A tryptophan on a helix of Clostridium ferredoxin marks the site studied here, a largely nonpolar surface that it shares with leucine, phenylalanine, isoleucine and methionine side chains. The binder was a 65-residue minibinder. All structures and binding effects below were predicted by computation, and none was measured.

Target sequence: MGKIFYFTSTGNSLYVGKKIKEKIDIDLVSIPKIKDEKVVVNEDMIGIIFPLHCFSIPEIVENFIKRLDIKGNPYIFAVQVTGGGSSNNGFFTIDKILKSKGLKLNNFTEIKYISNYTRAGKNPTEERAKEAIKREEEKLNRFIEDLIDRKEENKAVNKQALSMFIHNMWRYKYKNKDKHFNVNSNCISCSMCKKICPVENIDLEDGKPIWKGKCIDCMACINICPEKAINIGTKTEKKNRYKNPYINPNELI

Starting binder: MEFDLDDPEITPFEKLIAAASGDVRGVTYEQLEALISDDMTSQEAMDAAMAYLREHGVVPEDEPN

Predicted starting complex, target first:
Amino acid sequence: MGKIFYFTSTGNSLYVGKKIKEKIDIDLVSIPKIKDEKVVVNEDMIGIIFPLHCFSIPEIVENFIKRLDIKGNPYIFAVQVTGGGSSNNGFFTIDKILKSKGLKLNNFTEIKYISNYTRAGKNPTEERAKEAIKREEEKLNRFIEDLIDRKEENKAVNKQALSMFIHNMWRYKYKNKDKHFNVNSNCISCSMCKKICPVENIDLEDGKPIWKGKCIDCMACINICPEKAINIGTKTEKKNRYKNPYINPNELI
Amino acid sequence: MEFDLDDPEITPFEKLIAAASGDVRGVTYEQLEALISDDMTSQEAMDAAMAYLREHGVVPEDEPN
């Protein structure tokens, strides 16, 4: 019996978790929904599935792994899901935390889907998203077979110094990432943005979202708003919104 | 990722992210990484990378990071 802890903003990481669950008897648990300070894990297989955030693991995922109290010596794997970028820093960080607990990261892979980073990127059409997912299908299937066989990754996981510096500056120096988030008159006061925020950073005032300064730049609220009412300044007004085409919005709350 | 480097709202830090991602022609991750050393503070490493971007016309000389 296994357990996957996942973090997703627009569904790509959840989709990967579901594909693994099709072949392995394993439960999926959303990291933001776990509130316990100490998380006891007795499963013999543990998965961590997360998006790439500025060359490394999201802080919410890193902090969650520190909260794990893992019993025994399970097989532990990670999947980093990207919009086309690549980095070893997330795997390095996970392995370092696990080693401090007397464990190790047994296997890992990177799945390159499509970007949801509305702030600075061009979000894809649904058709391009489906193509990217199909392109990575064989790689993911091969990794699932490796998990079934409990194969070990033998390569050392080395951090990438410059991108790690950039990640740390992005995480710590550039606070208040929601400063220019706004909502226009298309808002229908459905509260979806509040429900989907992984760090509970959104309240409603008169039925409209307000951001509280704790944003982790995940792009969930802007991408998932059913009326496309949320923007960052004016630069995102004409950009596509992205959600994994195989994940319903209610699966993200 | 396709950054819009001409966007007036794009920050110098976002341009550095784009350059480190390989999204800026004429600038590679390896070129930027060669500018840093083990004895630099994070601010010193950032300053060196930003100076390089200014030399290559990616960031204007008067624009703050």
């Amino acid at each position: 019996m296994g357990k996957i802890f996942y973090f997703t903003s627009t569904g790509n990481s959840l989709y990967v978790g579901k594909k693994i669950k099709e072949k392995i008897d394993i439960d999926l648990v959303s990291i933001p929904k776990i509130k316990d300070e100490k998380v006891v894990v007795n499963e013999d297989m543990i998965g961590i599935i997360f998006p790439l955030h500025c060359f490394s693991i999201p802080e919410i995922v890193e902090n969650f792994i520190k909260r794990l109290d893992i019993k025994g010596n399970p097989y532990i794997f990670a999947v980093q899901v990207t919009g086309g970028g690549s980095s070893n820093n997330g795997f390095f960080t996970i392995d370092k935390i696990l080693k401090s607990k007397g464990l190790k990261l047994n296997n890992f892979t990177e799945i390159k889907y499509i970007s949801n980073y509305t702030r600075a990127g061009k979000n894809p059409t649904e058709e391009r998203a489906k193509e990217a997912i199909k392109r990575e299908e064989e790689k993911l299937n091969r990794f699932i077979e490796d998990l079934i066989d409990r194969k070990e990754e033998n390569k050392a996981v080395n951090k990438q110094a410059l991108s790690m510096f950039i990640h740390n500056m992005w995480r710590y120096k550039y606070k208040n990432k929601d400063k220019h988030f706004n909502v226009n008159s298309n808002c229908i006061s459905c509260s979806m943005c509040k429900k989907i925020c992984p760090v509970e950073n959104i309240d409603l005032e008169d039925g409209k979202p307000i951001w509280k300064g704790k944003c982790i730049d995940c792009m969930a609220c802007i991408n998932i708003c059913p009326e496309k009412a949320i923007n960052i300044g004016t630069k995102t007004e004409k950009k596509n919104r992205y959600k994994n085409p195989y994940i319903n919005p209610n699966e993200l709350i | 990722m396709e950054f819009d480097l001409d966007d007036p709202e794009i920050t110098p830090f976002e341009k550095l992210i784009a350059a480190a991602s390989g999204d800026v022609r004429g600038v590679t991750y390896e070129q930027l990484e060669a500018l840093i050393s083990d004895d630099m503070t994070s601010q010193e490493a950032m300053d060196a990378a930003m100076a390089y971007l200014r030399e290559h016309g990616v960031v204007p000389e008067d624009e703050p990071n």

In the starting model, the binder's first helix laid F13, L16, I17 and A20 across a target surface running from C54 and F55 to I166 and W170. Its second helix met target A161 to S163, and its third lay against target F165 and M169. This design was the first reference, the best design so far, on which each trial was built and against which it was compared.

## Trial 1: positions 16, 33 and 42

With L to W at position 16, E to L at 33 and S to V at 42, predicted affinity fell far below the reference. Binder L16 had rested against target I166, E33 had hydrogen-bonded to the backbone of target A161, and S42 had grazed target F165 and M169. The variant could not be placed reliably, leaving its contacts unknown. Tryptophan may have crowded the first helix, and a leucine side chain cannot hydrogen-bond, but neither effect was isolated.

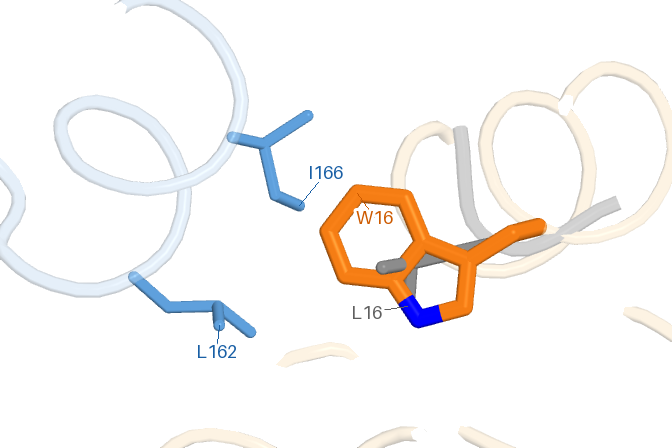
L to W at binder position 16, overlaid on the reference pose near target L162 and I166, with the old side chain gray, the new one orange and target residues blue. In every panel, a dashed line is a polar contact in that particular model; a bond that most other predictions lack is treated as absent in the text.

## Trial 2: positions 9, 29 and 65

The variant with E to I at position 9, Y to F at 29 and N to D at 65 was expected to sink far below the reference in affinity, and its placement was uncertain. Binder Y29 had lain against target L162 and S163 and hydrogen-bonded to their backbone. Phenylalanine keeps the ring but lacks the hydroxyl, a plausible loss. Isoleucine also removed the negative charge of E9 beside target K235, while N65 had only brushed target Y174.

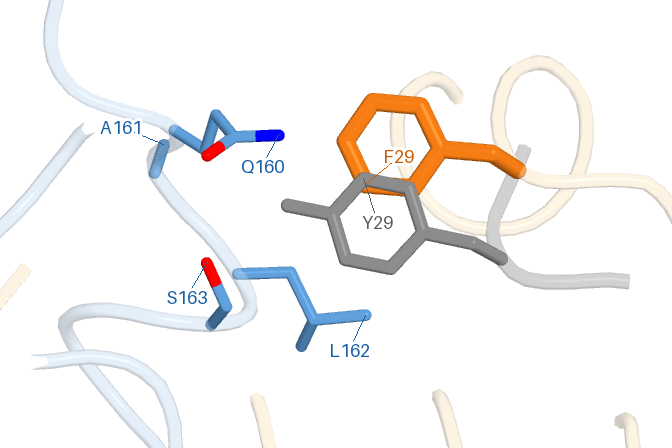
Y to F at position 29, overlaid on the reference pose beside target Q160 to S163.

## Trial 3: positions 7, 9 and 36

After D to F at position 7, E to K at 9 and I to M at 36, modelled recognition of the target was much poorer, with no dependable pose. Binder E9 had contacted target K235, and D7 had skimmed it. Replacing both acids and adding a lysine may have turned attraction into repulsion. Methionine might also have fitted target L162 and F165 less snugly than the branched I36.

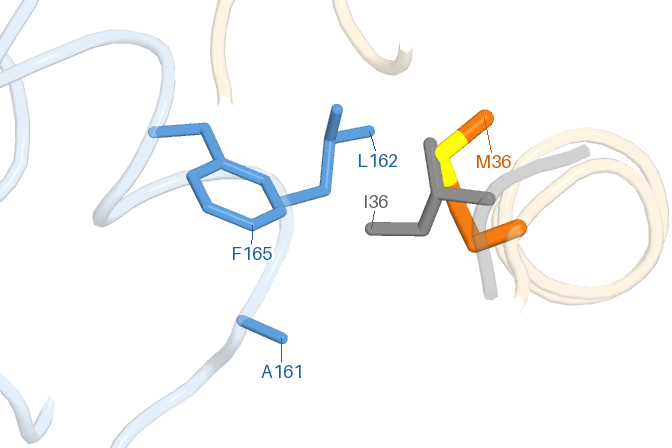
I to M at position 36, overlaid on the reference pose near target A161, L162 and F165.

## Trial 4: positions 13, 29 and 43

With F to I at position 13, Y to L at 29 and Q to W at 43, predicted binding trailed the reference by a wide margin. Binder F13 had spanned target I166, M169, W170 and Y174, a surface that a smaller aliphatic side chain would probably cover less well. Leucine gave up the ring and hydroxyl of Y29, and tryptophan added bulk where Q43 had just reached target M169 and K173. No trustworthy complex emerged to distinguish these explanations.

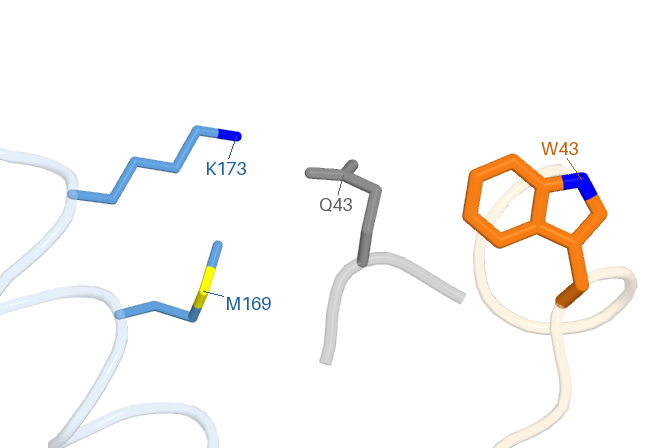
Q to W at position 43, overlaid on the reference pose near target M169 and K173.

## Trial 5: positions 2 and 7

Together, E to R at position 2 and D to E at 7 were predicted to be highly detrimental to binding, and the binding mode was unresolved. Both loop residues had been peripheral, E2 near target A120, G121 and K122, and D7 near target K235. Arginine beside K122 could be repulsive, but such light contacts did not explain so large a loss.

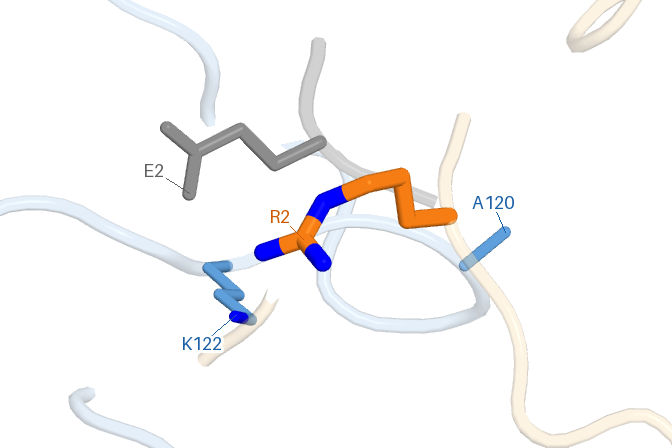
E to R at position 2, overlaid on the reference pose near target A120 and K122.

## Trial 6: positions 9 and 29

For E to W at position 9 with Y to L at 29, computed affinity dropped steeply. The new contacts could not be established. Tryptophan removed the acid next to target K235, and leucine offered no hydroxyl to the backbone of target L162 and S163. Either loss of polar chemistry could have mattered.

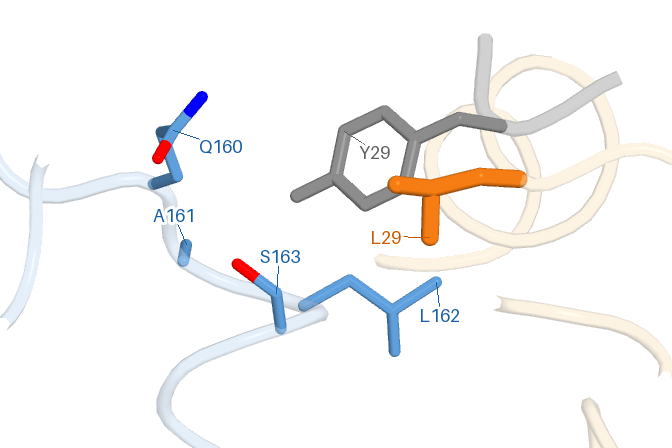
Y to L at position 29, beside target Q160 to S163.

## Trial 7: positions 1, 29 and 42

The variant carrying M to F at position 1, Y to N at 29 and S to G at 42 was expected to bind less well than the reference, and it had no reliable placement. Binder M1 had leaned on target Y117, where a rigid ring may fit differently. Asparagine can hydrogen-bond but probably lacked the reach of Y29, and glycine may have loosened the third helix near target F165 and M169.

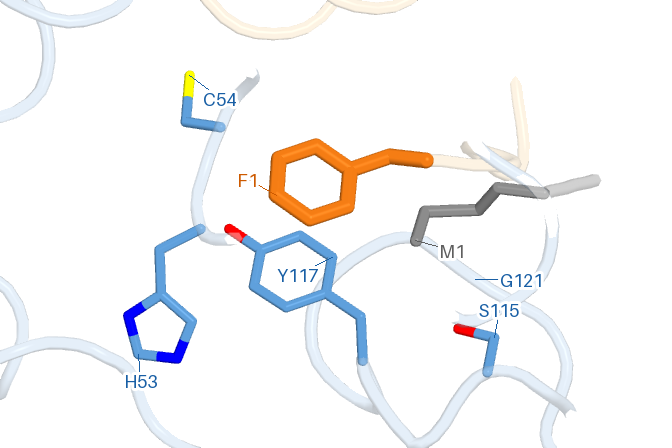
M to F at position 1, overlaid on the reference pose among target H53, C54, S115, Y117 and G121.

## Trial 8: positions 29 and 45

With Y to Q at position 29 and A to T at 45, predicted recognition was far poorer than in the reference, and the pose was doubtful. Glutamine is polar but has no ring to lay against target L162 and S163. Binder A45 had sat against target F165, where the branched threonine may have been cramped, besides being less suited to a helix.

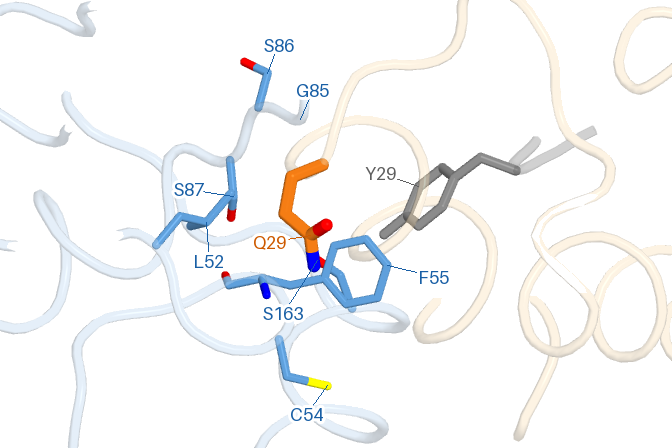
Y to Q at position 29, overlaid on the reference pose with target L52, C54, F55, G85 to S87 and S163.

## Trial 9: positions 1, 2 and 13

Following M to I at position 1, E to W at 2 and F to Y at 13, modelled binding lagged far behind the reference. Tyrosine kept the ring of F13 but may have pushed a hydroxyl into the mostly nonpolar patch around target I166, M169 and W170. The other substitutions put a branched residue beside target Y117 and removed an acid near target K122. Without a credible pose, the cause stayed open.

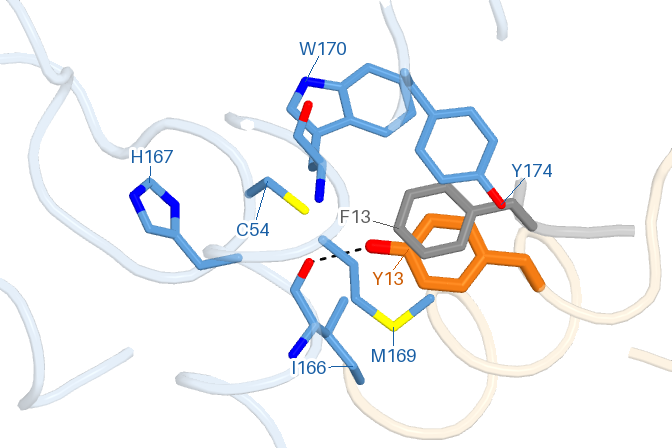
F to Y at position 13, among target C54, I166, H167, M169, W170 and Y174.

## Trial 10: positions 9 and 20

Applied to this binder, E to T at position 9 and A to V at 20 were predicted to harm binding severely, and the variant's position on the target was unclear. Binder A20 had lain against target F55, possibly with too little room for valine. Threonine, like the earlier replacements for E9, gave up the negative charge near target K235.

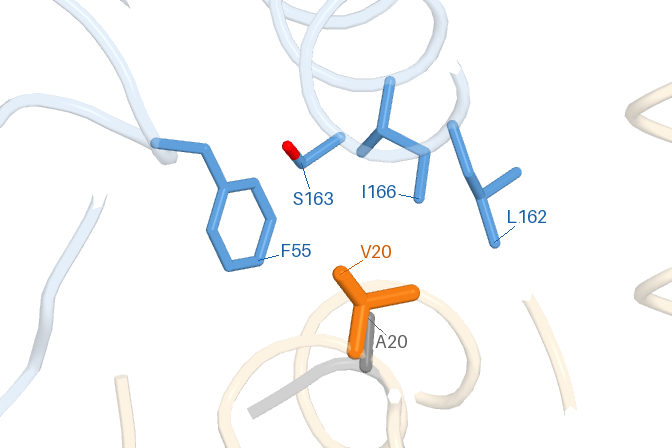
A to V at position 20, near target F55, L162, S163 and I166.

## Trial 11: positions 42 and 43

For S to R at position 42 with Q to E at 43, predicted affinity rose above the reference. Where serine had only grazed target F165 and M169, R42 settled against both, probably because its long aliphatic stem can cover nonpolar surface while its charge stays solvated. E43 lost the glutamine's faint contacts with target M169 and K173, and binder M1 gained contact with target W170. The pair, whose effects were not separated, was carried forward as the new reference.

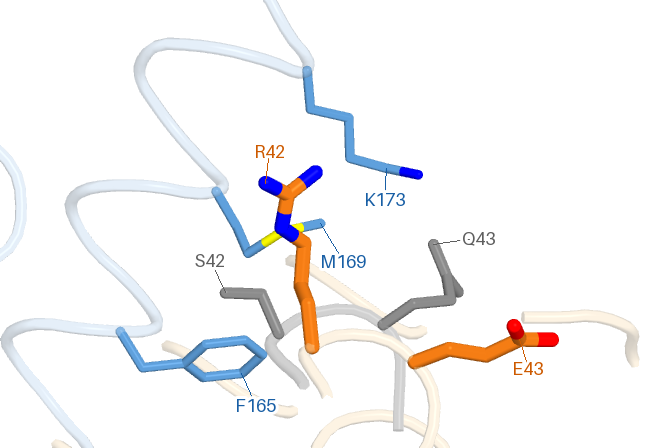
S to R at position 42 and Q to E at 43, near target F165, M169 and K173.

## Trial 12: positions 2, 49 and 52

With E to D at position 2, A to L at 49 and Y to K at 52, affinity was expected to climb above the new reference. Alanine had made no lasting contact, whereas L49 reached target L162 and F165, plausibly filling nonpolar space between them. The shorter D2 still brushed target A120 to K122 but no longer G83, G84 or S115. Position 52 stayed off the interface.

Elsewhere, binder E33 gained a hydrogen bond to the backbone of target L162, while M1 lost its packing with target W170 and R42 with target F165. L49 offered the clearest explanation, though it was not tested alone. All three substitutions were kept.

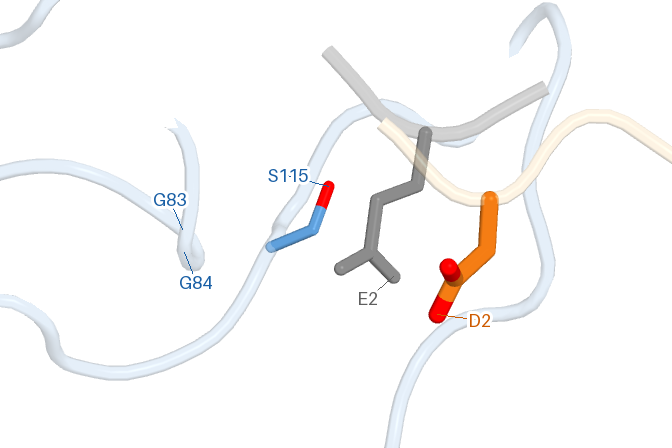
E to D at position 2, with target G83, G84 and S115.

## Trial 13: positions 6, 9 and 23

After D to N at position 6, E to D at 9 and D to P at 23, modelled recognition improved over the reference. D9 kept its charge but touched target K235 only lightly, suggesting that close packing there was dispensable. Loop positions 6 and 23 had no persistent target contact before or after, and binder R42 regained target F165. Proline may have stiffened its loop, but the contacts did not clearly account for the gain. This variant became the reference.

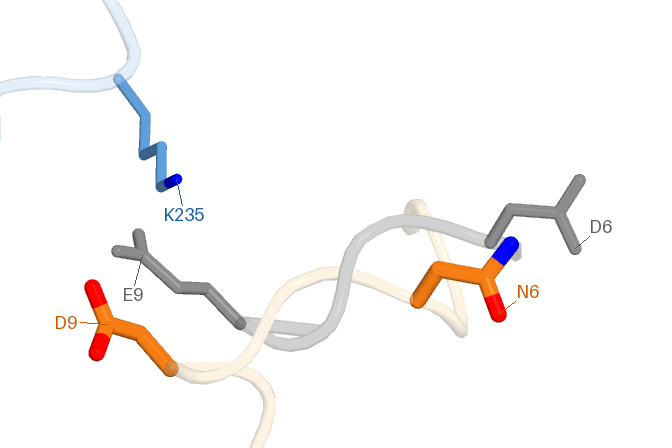
E to D at position 9 and D to N at 6, with target K235.

## Trial 14: positions 13 and 16

With F to L at position 13 and L to R at 16, computed binding fell well short of the reference, and no convincing pose was found. Both binder residues had contacted target I166, with F13 extending to M169, W170 and Y174. Leucine probably covered less of that patch, while arginine brought a charge to a nonpolar contact.

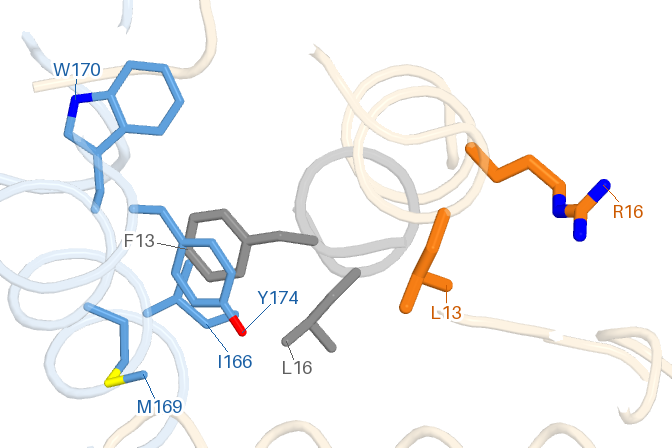
F to L at position 13 and L to R at 16, overlaid on the reference pose near target I166, M169, W170 and Y174.

## Trial 15: positions 4, 29 and 33

The combination of D to N at position 4, Y to I at 29 and E to P at 33 was predicted to be very damaging to binding, and its contacts were indeterminate. In the reference, Y29 and E33 had hydrogen-bonded along the backbone of target A161 to S163, with Y29 also bonding to the S163 side chain. Neither new side chain could do this, and proline may have distorted the second helix. D4 had merely skimmed target A120.

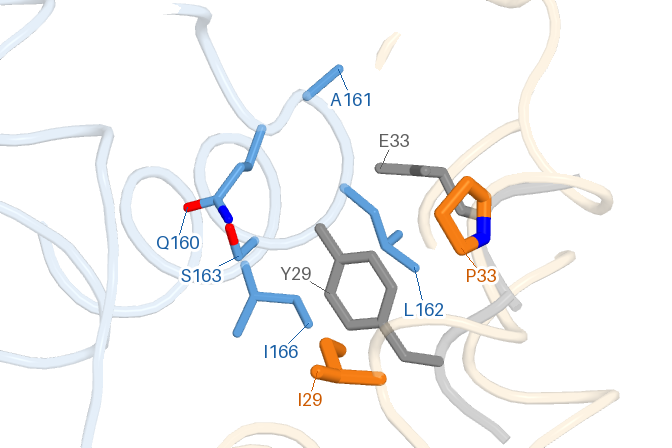
Y to I at position 29 and E to P at 33, near target Q160 to S163 and I166.

## Trial 16: positions 7, 32 and 36

For D to W at position 7, L to S at 32 and I to Y at 36, predicted affinity declined sharply, with no secure placement. Binder L32 and I36 had both pressed against target L162. Serine would probably leave a gap there, while tyrosine might crowd it. Tryptophan also removed an acid near target K235.

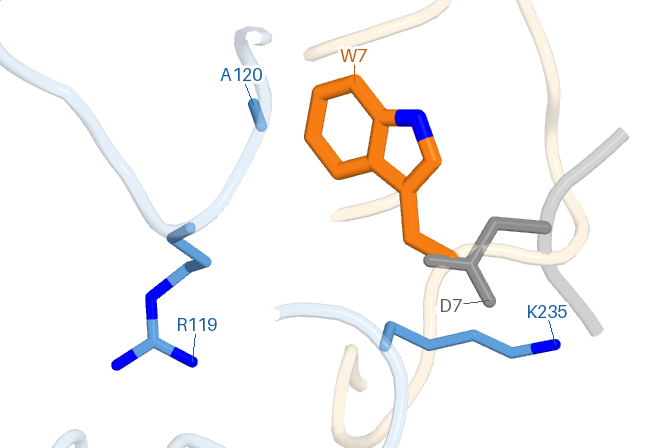
D to W at position 7, overlaid on the reference pose near target R119, A120 and K235.

## What the target wants

The best design came from trial 13 and carried the substitutions of trials 11, 12 and 13. Its predicted binding was far better than that of the start, and its interface was modelled with confidence.

Final binder: MDFDLNDPDITPFEKLIAAASGPVRGVTYEQLEALISDDMTREEAMDALMAKLREHGVVPEDEPN

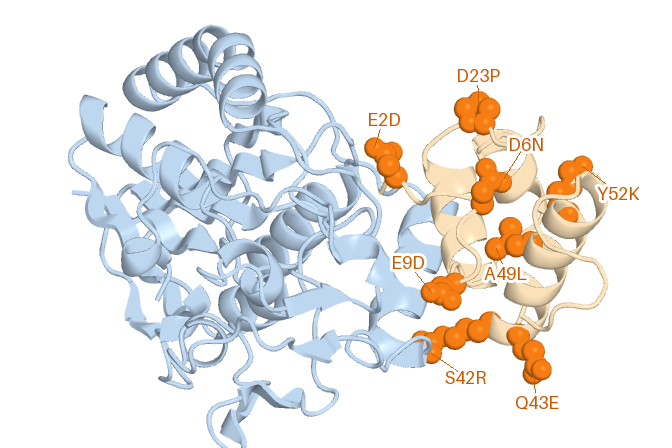
The final complex, with the target pale blue, the binder pale orange and side chains that differ from the start as orange spheres.

The predictions favored a nonpolar first helix, with phenylalanine at binder position 13 against target I166, M169, W170 and Y174, leucine at 16 against I166, and I17 and a small A20 against F55. Binder M1 and F3 extended this surface to target Y117. Around target L162, they favored aliphatic side chains at binder positions 32, 36 and 49, with tyrosine at 29 and glutamate at 33 hydrogen-bonding to the target backbone. Target F165 and M169 were best covered by a third helix bearing a long side chain at 42, alanine at 45 and methionine at 46.

The favored designs also kept acids at binder positions 2 and 9, near target lysines, and aspartate at 7. The predictions argued against replacing F13, L16, Y29 or E33, enlarging A20 or A45, shrinking L32, or putting bulky or positive residues in place of those acids. Because every trial combined substitutions, these preferences remained inferences. The predicted gains came in designs that kept the central contacts and added coverage at their edge.